# Minibinder mutations against a thioesterase-like domain

The target is a fluoroacetyl-CoA-specific thioesterase-like domain-containing protein from Eubacteriales.

Target sequence: MEPGMTHTMSMTVEPQMTASSMKSGALAVFATPIMIAMMENVCMECVAPSLPEGQSTVGTLVNVTHEAPTPVGAEVRFSCTLREVDRRRLVFDVVAEDGMGVIGRGIHERFIVDSEKFEQKCRERGM

Starting binder: SKIVVYFNGGKRDSSATPEEVAEEFKKGNEVVIEAVPDDDEDPFEGLIKFMEFKRKFLEALAKS

Backbone model:
Amino acid sequence: MEPGMTHTMSMTVEPQMTASSMKSGALAVFATPIMIAMMENVCMECVAPSLPEGQSTVGTLVNVTHEAPTPVGAEVRFSCTLREVDRRRLVFDVVAEDGMGVIGRGIHERFIVDSEKFEQKCRERGM
Amino acid sequence: SKIVVYFNGGKRDSSATPEEVAEEFKKGNEVVIEAVPDDDEDPFEGLIKFMEFKRKFLEALAKS
Repeated sequence: MEPGMTHTMSMTVEPQMTASSMKSGALAVFATPIMIAMMENVCMECVAPSLPEGQSTVGTLVNVTHEAPTPVGAEVRFSCTLREVDRRRLVFDVVAEDGMGVIGRGIHERFIVDSEKFEQKCRERGM
Repeated sequence: SKIVVYFNGGKRDSSATPEEVAEEFKKGNEVVIEAVPDDDEDPFEGLIKFMEFKRKFLEALAKS
């Protein structure tokens, strides 16, 4: 795993992925929370093949924008670049684009964890 | 760890709720959400707090 690694994913905006279908607004455009989730997912998948079995990553920072609306039926491409590796801390540049250009961009950070240990800690929460 | 939120390039507000952060985001303000470790806190606790804050932030963005 080295800085400079990239990953790309694509999706088509479906009717259920809009602000209006999520009851968050009147507009039938690609919903911000889905864009942010996909930006995180592209970063996670970028490094997952490079991790030893039993390790995963969890998010620690979100600083992204949603700069343009995208209609149903349009394709959105998410891409990231691993900018920095500092022990277990990972820093990504992330971009979302449709056919008209950039619709969102920013920085995302993730932290490498032992999957079972982290899940155990999650289960102990609320004690 | 505690969750720290920055608005518009530097204002730190560790008391902001996920709903307040979502409202600032919808206004077009810059928002940074970060888990900041405390000196003697288990690092997993900060990660769990971030996951929960982010989930609520995204839920608030899904609402109007």

All structures and binding effects here are computed predictions, not laboratory measurements.

## The second strand and its loop

Problem: Does the binder mutation V36P help or hurt?

Solution: It is predicted to help. Neither side chain holds a steady target contact, but binder V31 gains a backbone hydrogen bond to target N63. Proline may stiffen this loop and steady the preceding strand. We keep V36P.

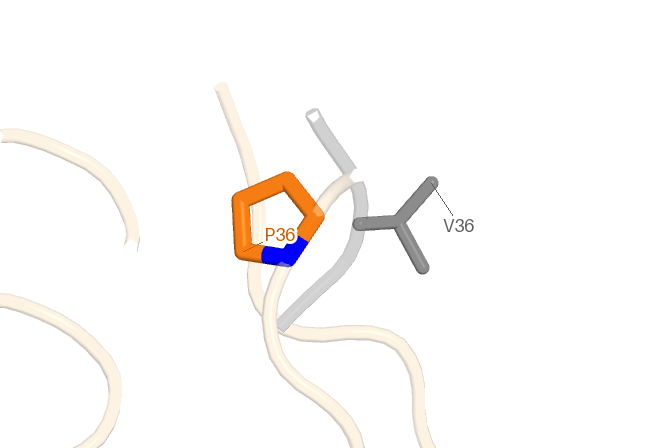
V36P, with no target residue close enough to draw; close-ups show old side chains gray, new ones orange and target residues blue. Only one of the repeated predictions is pictured each time, with dashes for its possible hydrogen bonds; the description keeps to bonds found in a majority of the models.

Problem: Would you expect E34P to help the binder engage the target?

Solution: No, it should greatly hinder engagement, and no reliable complex emerges. E34 rests against target L61, between binder residues that hydrogen-bond to the target's backbone. Proline removes a charge unfavorably near target E109, but probably distorts the strand.

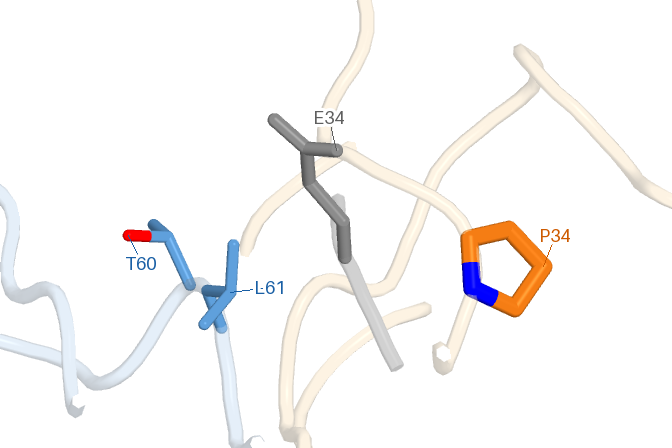
E34P on the earlier pose, with target T60 and L61.

## The helical face

Problem: Is binding better after F25Y/K54E/L61R?

Solution: No, it is predicted to be far worse, with no settled placement. Binder F25 contacts target T32, I36 and T65, while binder L61 meets target P33. Both become more polar, and K54E turns a salt bridge with target E40 into likely repulsion. Any could be responsible.

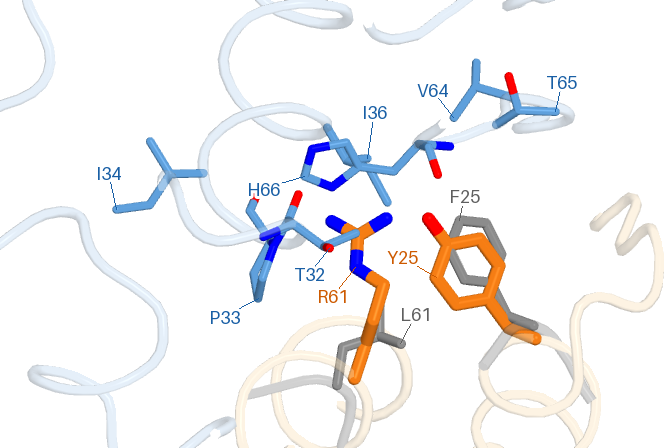
F25Y/L61R on the earlier pose, with target T32, P33, I36 and T65.

Problem: Should we expect I48A/E52Y/F57I to leave binding intact, or change it?

Solution: Change it, much for the worse, as the model finds no convincing fit. In the second helix, I48A shrinks a side chain nestled against target F118, K121, C122 and R125. E52Y forfeits a salt bridge to target R125, while F57 only grazes target I36. Their effects cannot be separated.

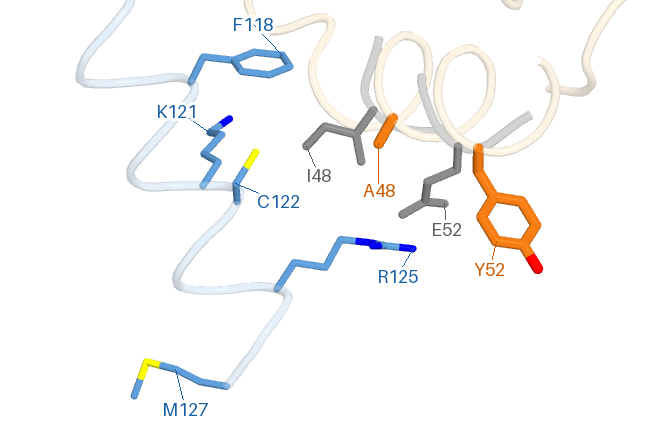
I48A/E52Y with target F118, K121, C122 and R125.

Problem: How would you rate L47W as a modification?

Solution: Very harmful, the prediction says, leaving the binder's position uncertain. Leucine fits against target V58, F111 and F118. Tryptophan is also hydrophobic, but probably too large for this space.

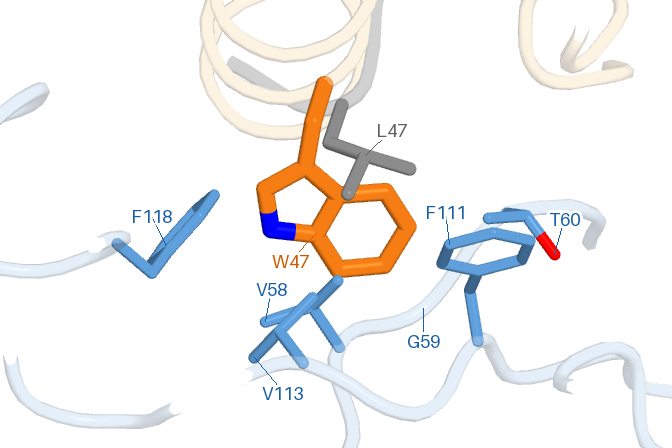
L47W on the earlier pose, with target V58, F111 and F118.

## The paired strand and the helix ends

Problem: Does A35L enhance binding?

Solution: Yes, it enhances predicted binding. Like alanine, leucine touches target T60 and pairs with its backbone, while binder F57 now settles against target I36. The larger side chain may improve the fit. A35L joins V36P in the best design so far.

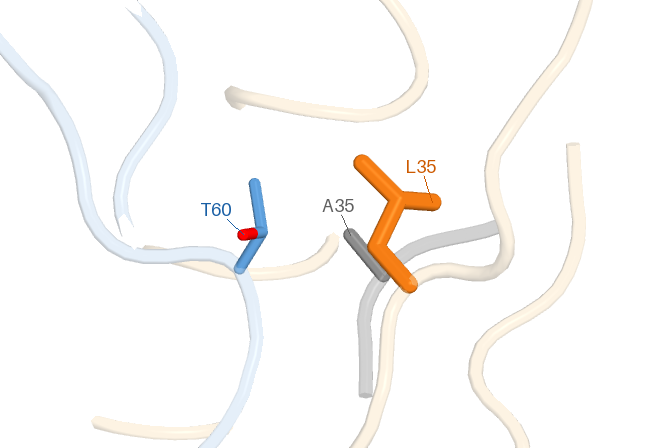
A35L with target T60.

Problem: Does V31Q/E34I/P37V help or hurt?

Solution: It is predicted to hurt badly, yielding no trustworthy complex. V31 hydrogen-bonds through its backbone to target N63, E34 lies against target L61, and P37 brushes target R89. The replacements could all preserve backbone bonding, so these contacts offer no clear explanation.

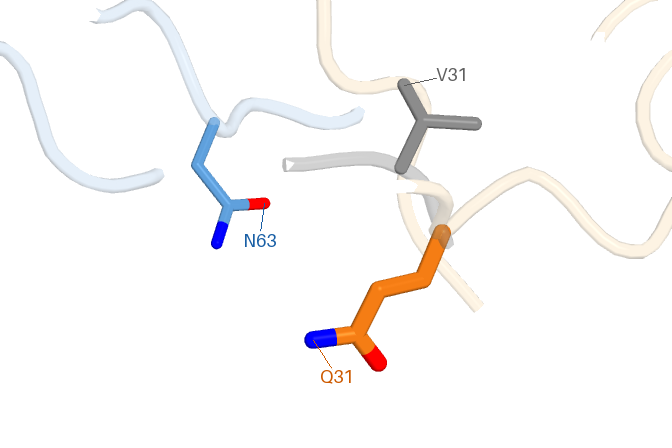
V31Q with target N63.

Problem: Would you expect S64Q to aid engagement?

Solution: No, predicted engagement seems unaffected. The terminal serine skims target K23 and glutamine finds no lasting partner, so little appears to be at stake. S64 stays.

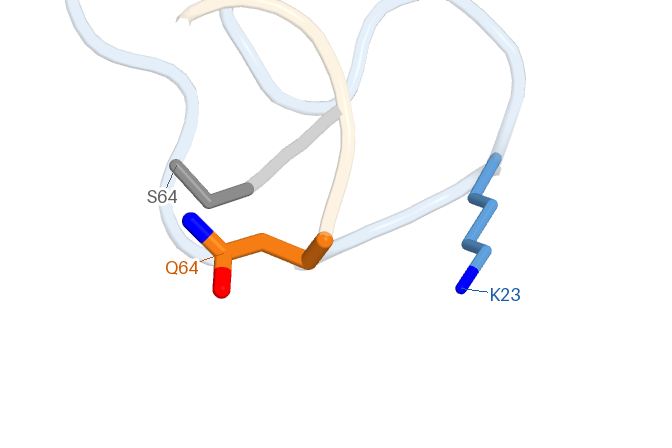
S64Q with target K23.

Problem: Is binding better after L35E/F44M/F50L?

Solution: No, it is predicted to be far worse, without a dependable pose. L35E puts charge beside target T60. The helix also loses the rings of F44, against target V113, K117, F118 and K121, and F50, against target G59, T60 and L61. Either added charge or lost packing could matter.

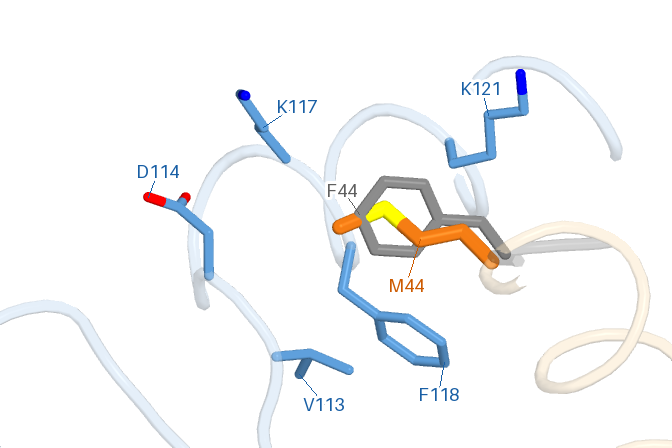
F44M with target V113, K117, F118 and K121.

Problem: Should we expect A62P to leave binding intact, or change it?

Solution: Change it, for the worse, in the model. Alanine sits against target M22, whereas proline only grazes target A19, A31 and P33, and binder F57 loses target I36. Lacking a backbone NH, proline probably disturbs the helix end.

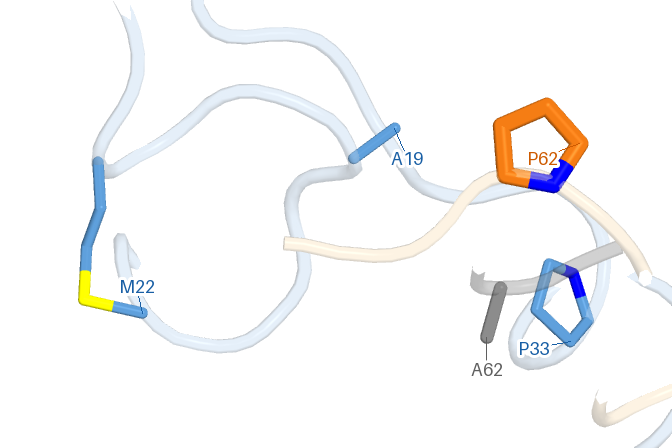
A62P with target A19, M22 and P33.

Problem: How would you rate I33L?

Solution: Harmful, by prediction. The backbone bond to target V62 survives, but binder F50 loses target L61 and binder F57 loses target I36. Beta-branched isoleucine may better support the strand and the helix beside it.

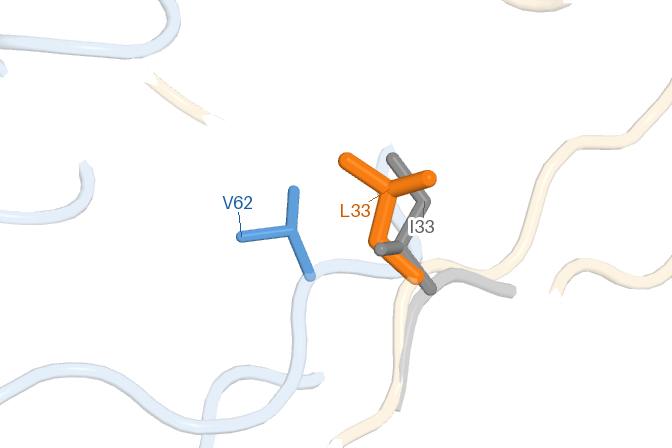
I33L with target V62.

## The hydrophobic patches and their charged rim

Problem: Does L47Y/I48K/F57L enhance binding?

Solution: No, it sharply reduces predicted binding, and the placement becomes unreliable. L47Y enlarges the residue against target V58, F111 and F118. I48K brings positive charge toward target K121 and R125, and F57L removes a ring from target I36. Crowding and repulsion are plausible, but neither is isolated.

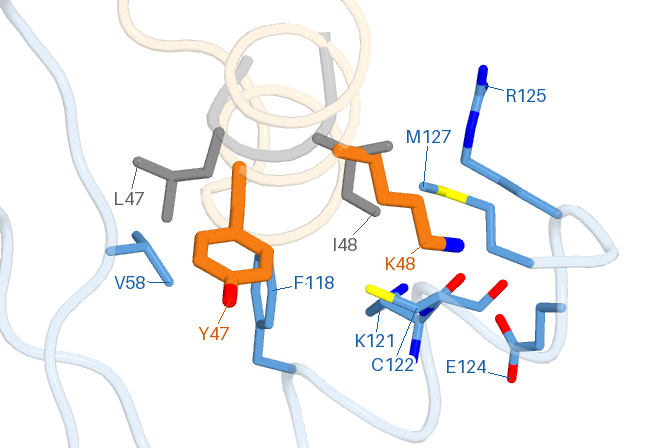
L47Y/I48K on the earlier pose, with target V58, F118, K121 and R125.

Problem: Does F25N/E34P/L58K help or hurt?

Solution: It is predicted to hurt greatly, with no credible complex. E34P does this alone, so we learn little about its companions. They do replace hydrophobic groups around target I36, which both F25 and L58 touch, with polar ones.

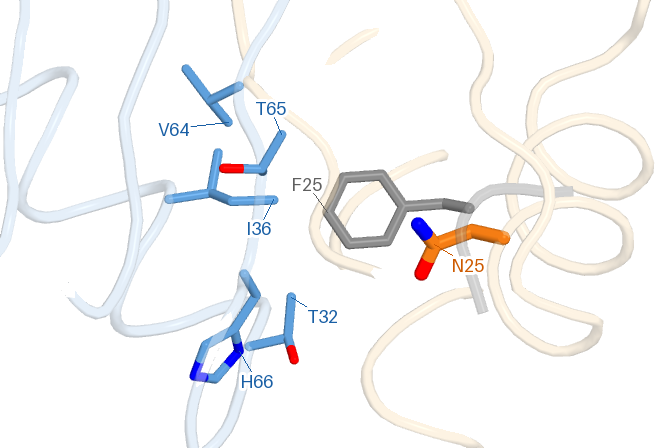
F25N on the earlier pose, with target T32, I36, V64, T65 and H66.

Problem: Would you expect D42S/F44L/K63R to aid engagement?

Solution: No, it should hinder it, the model suggests. D42S gives up the salt bridge to target K121, F44L loses target V113, and R63 merely brushes target K23 and S24. Binder F57 also leaves target I36. A new hydrogen bond from binder E30 to target N63 apparently cannot compensate.

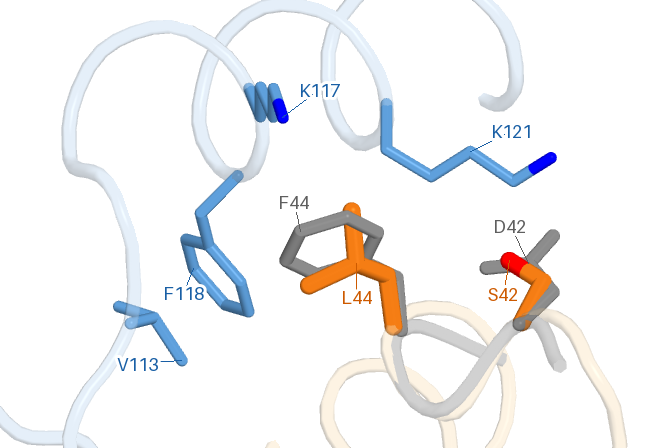
D42S/F44L with target V113, K117, F118 and K121.

Problem: Is binding better after P37I/D39E/K63N?

Solution: Yes, predicted binding is better. In the loop, I37 reaches target F111, and E39, longer than the unengaged aspartate, contacts target R87 and F111 and forms a salt bridge with target R88. N63 stays peripheral. Binder F44 shifts toward target C122 and R125, binder E45 pairs with that arginine, and binder L47 leaves target F111. The loop's added reach may explain the gain, though no mutation is tested alone. We keep all three.

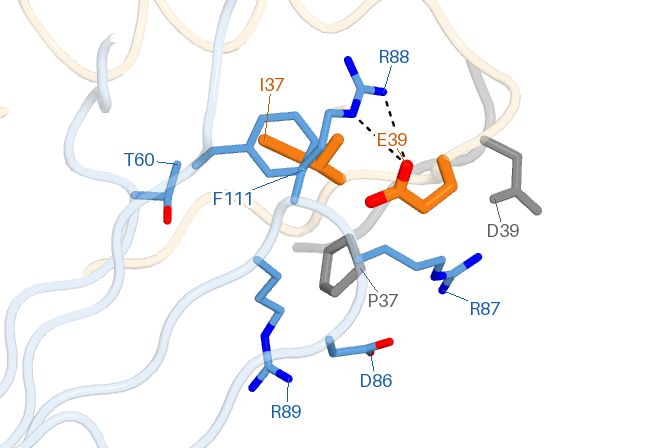
P37I/D39E with target R87, R88, R89 and F111.

Problem: Should we expect F44D/K54H/S64Q to leave binding intact, or change it?

Solution: Leave it about intact, by prediction. D44 still touches target F118 and K121, and may suit the lysine's charge. H54 trades the salt bridge to target E40 for a hydrogen bond, and Q64 grazes target S24. Binder L47 and I48 gain contacts while binder E39 loses its salt bridge, perhaps balancing out. We keep none.

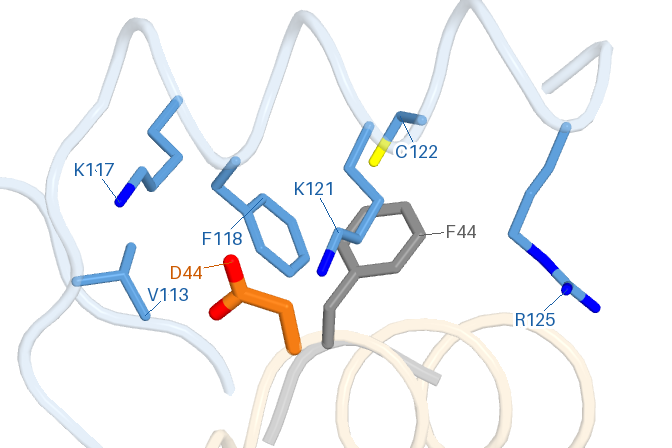
F44D with target F118, K121, C122 and R125.

## The strand's side chains and neighboring helix

Problem: How would you rate V32Y?

Solution: Harmful, the model indicates. Tyrosine retains valine's contacts with target L61 and N63, but binder L35 loses packing against target T60, and binder F50 against target L61. The bulky ring may nudge the strand out of place.

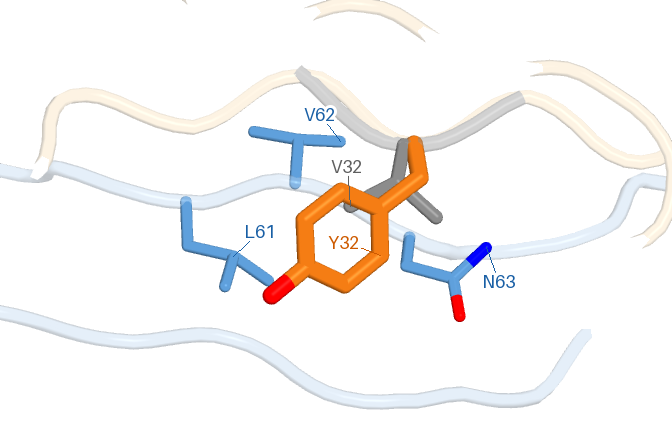
V32Y with target L61, V62 and N63.

Problem: Does V32L/P43V/L58M enhance binding?

Solution: No, predicted binding is essentially unaltered. L32 keeps target L61 and N63, V43 keeps target F111, and M58 adds target A37 to P33 and I36. Binder I37 gains target T60, but binder D42 loses its salt bridge. These hydrophobic swaps seem tolerated together, and are not kept.

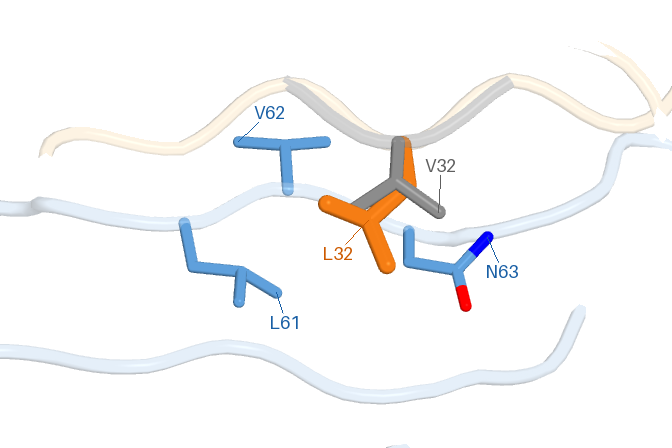
V32L with target L61, V62 and N63.

## What this target wants

The best design overall carries A35L/V36P/P37I/D39E/K63N and is predicted to bind far better than the start, with a confidently modelled interface.

Final binder: SKIVVYFNGGKRDSSATPEEVAEEFKKGNEVVIELPIDEDEDPFEGLIKFMEFKRKFLEALANS

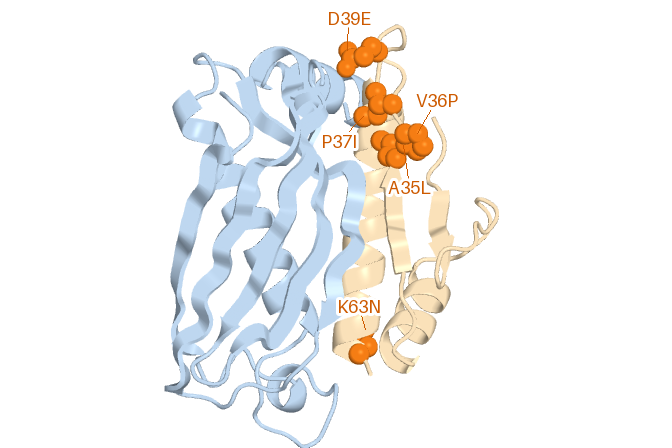
The final complex, target pale blue and binder pale orange, with side chains changed from the start as orange spheres.

The predictions favor a regular strand at binder positions 31–35, hydrogen-bonded to target T60, V62 and N63, with a modest aliphatic residue at 32, isoleucine at 33 and leucine at 35. The following loop does best with P36, hydrophobic I37 against target F111 and acidic E39 beside target R88.

The favored helices present binder L47, I48 and M51 to the patch around target F118, F50 to the target's strand, and F25, L58 and L61 to the region of target P33 and I36. Binder D42, E45 and K54 complement target K121, R125 and E40, although many of these positions are never varied alone. Binder position 44 need not always be aromatic, and 64 appears permissive.

The predictions disfavor proline at binder positions 34 and 62, large rings at 32 and 47 and, more tentatively, charges matching those of nearby target residues.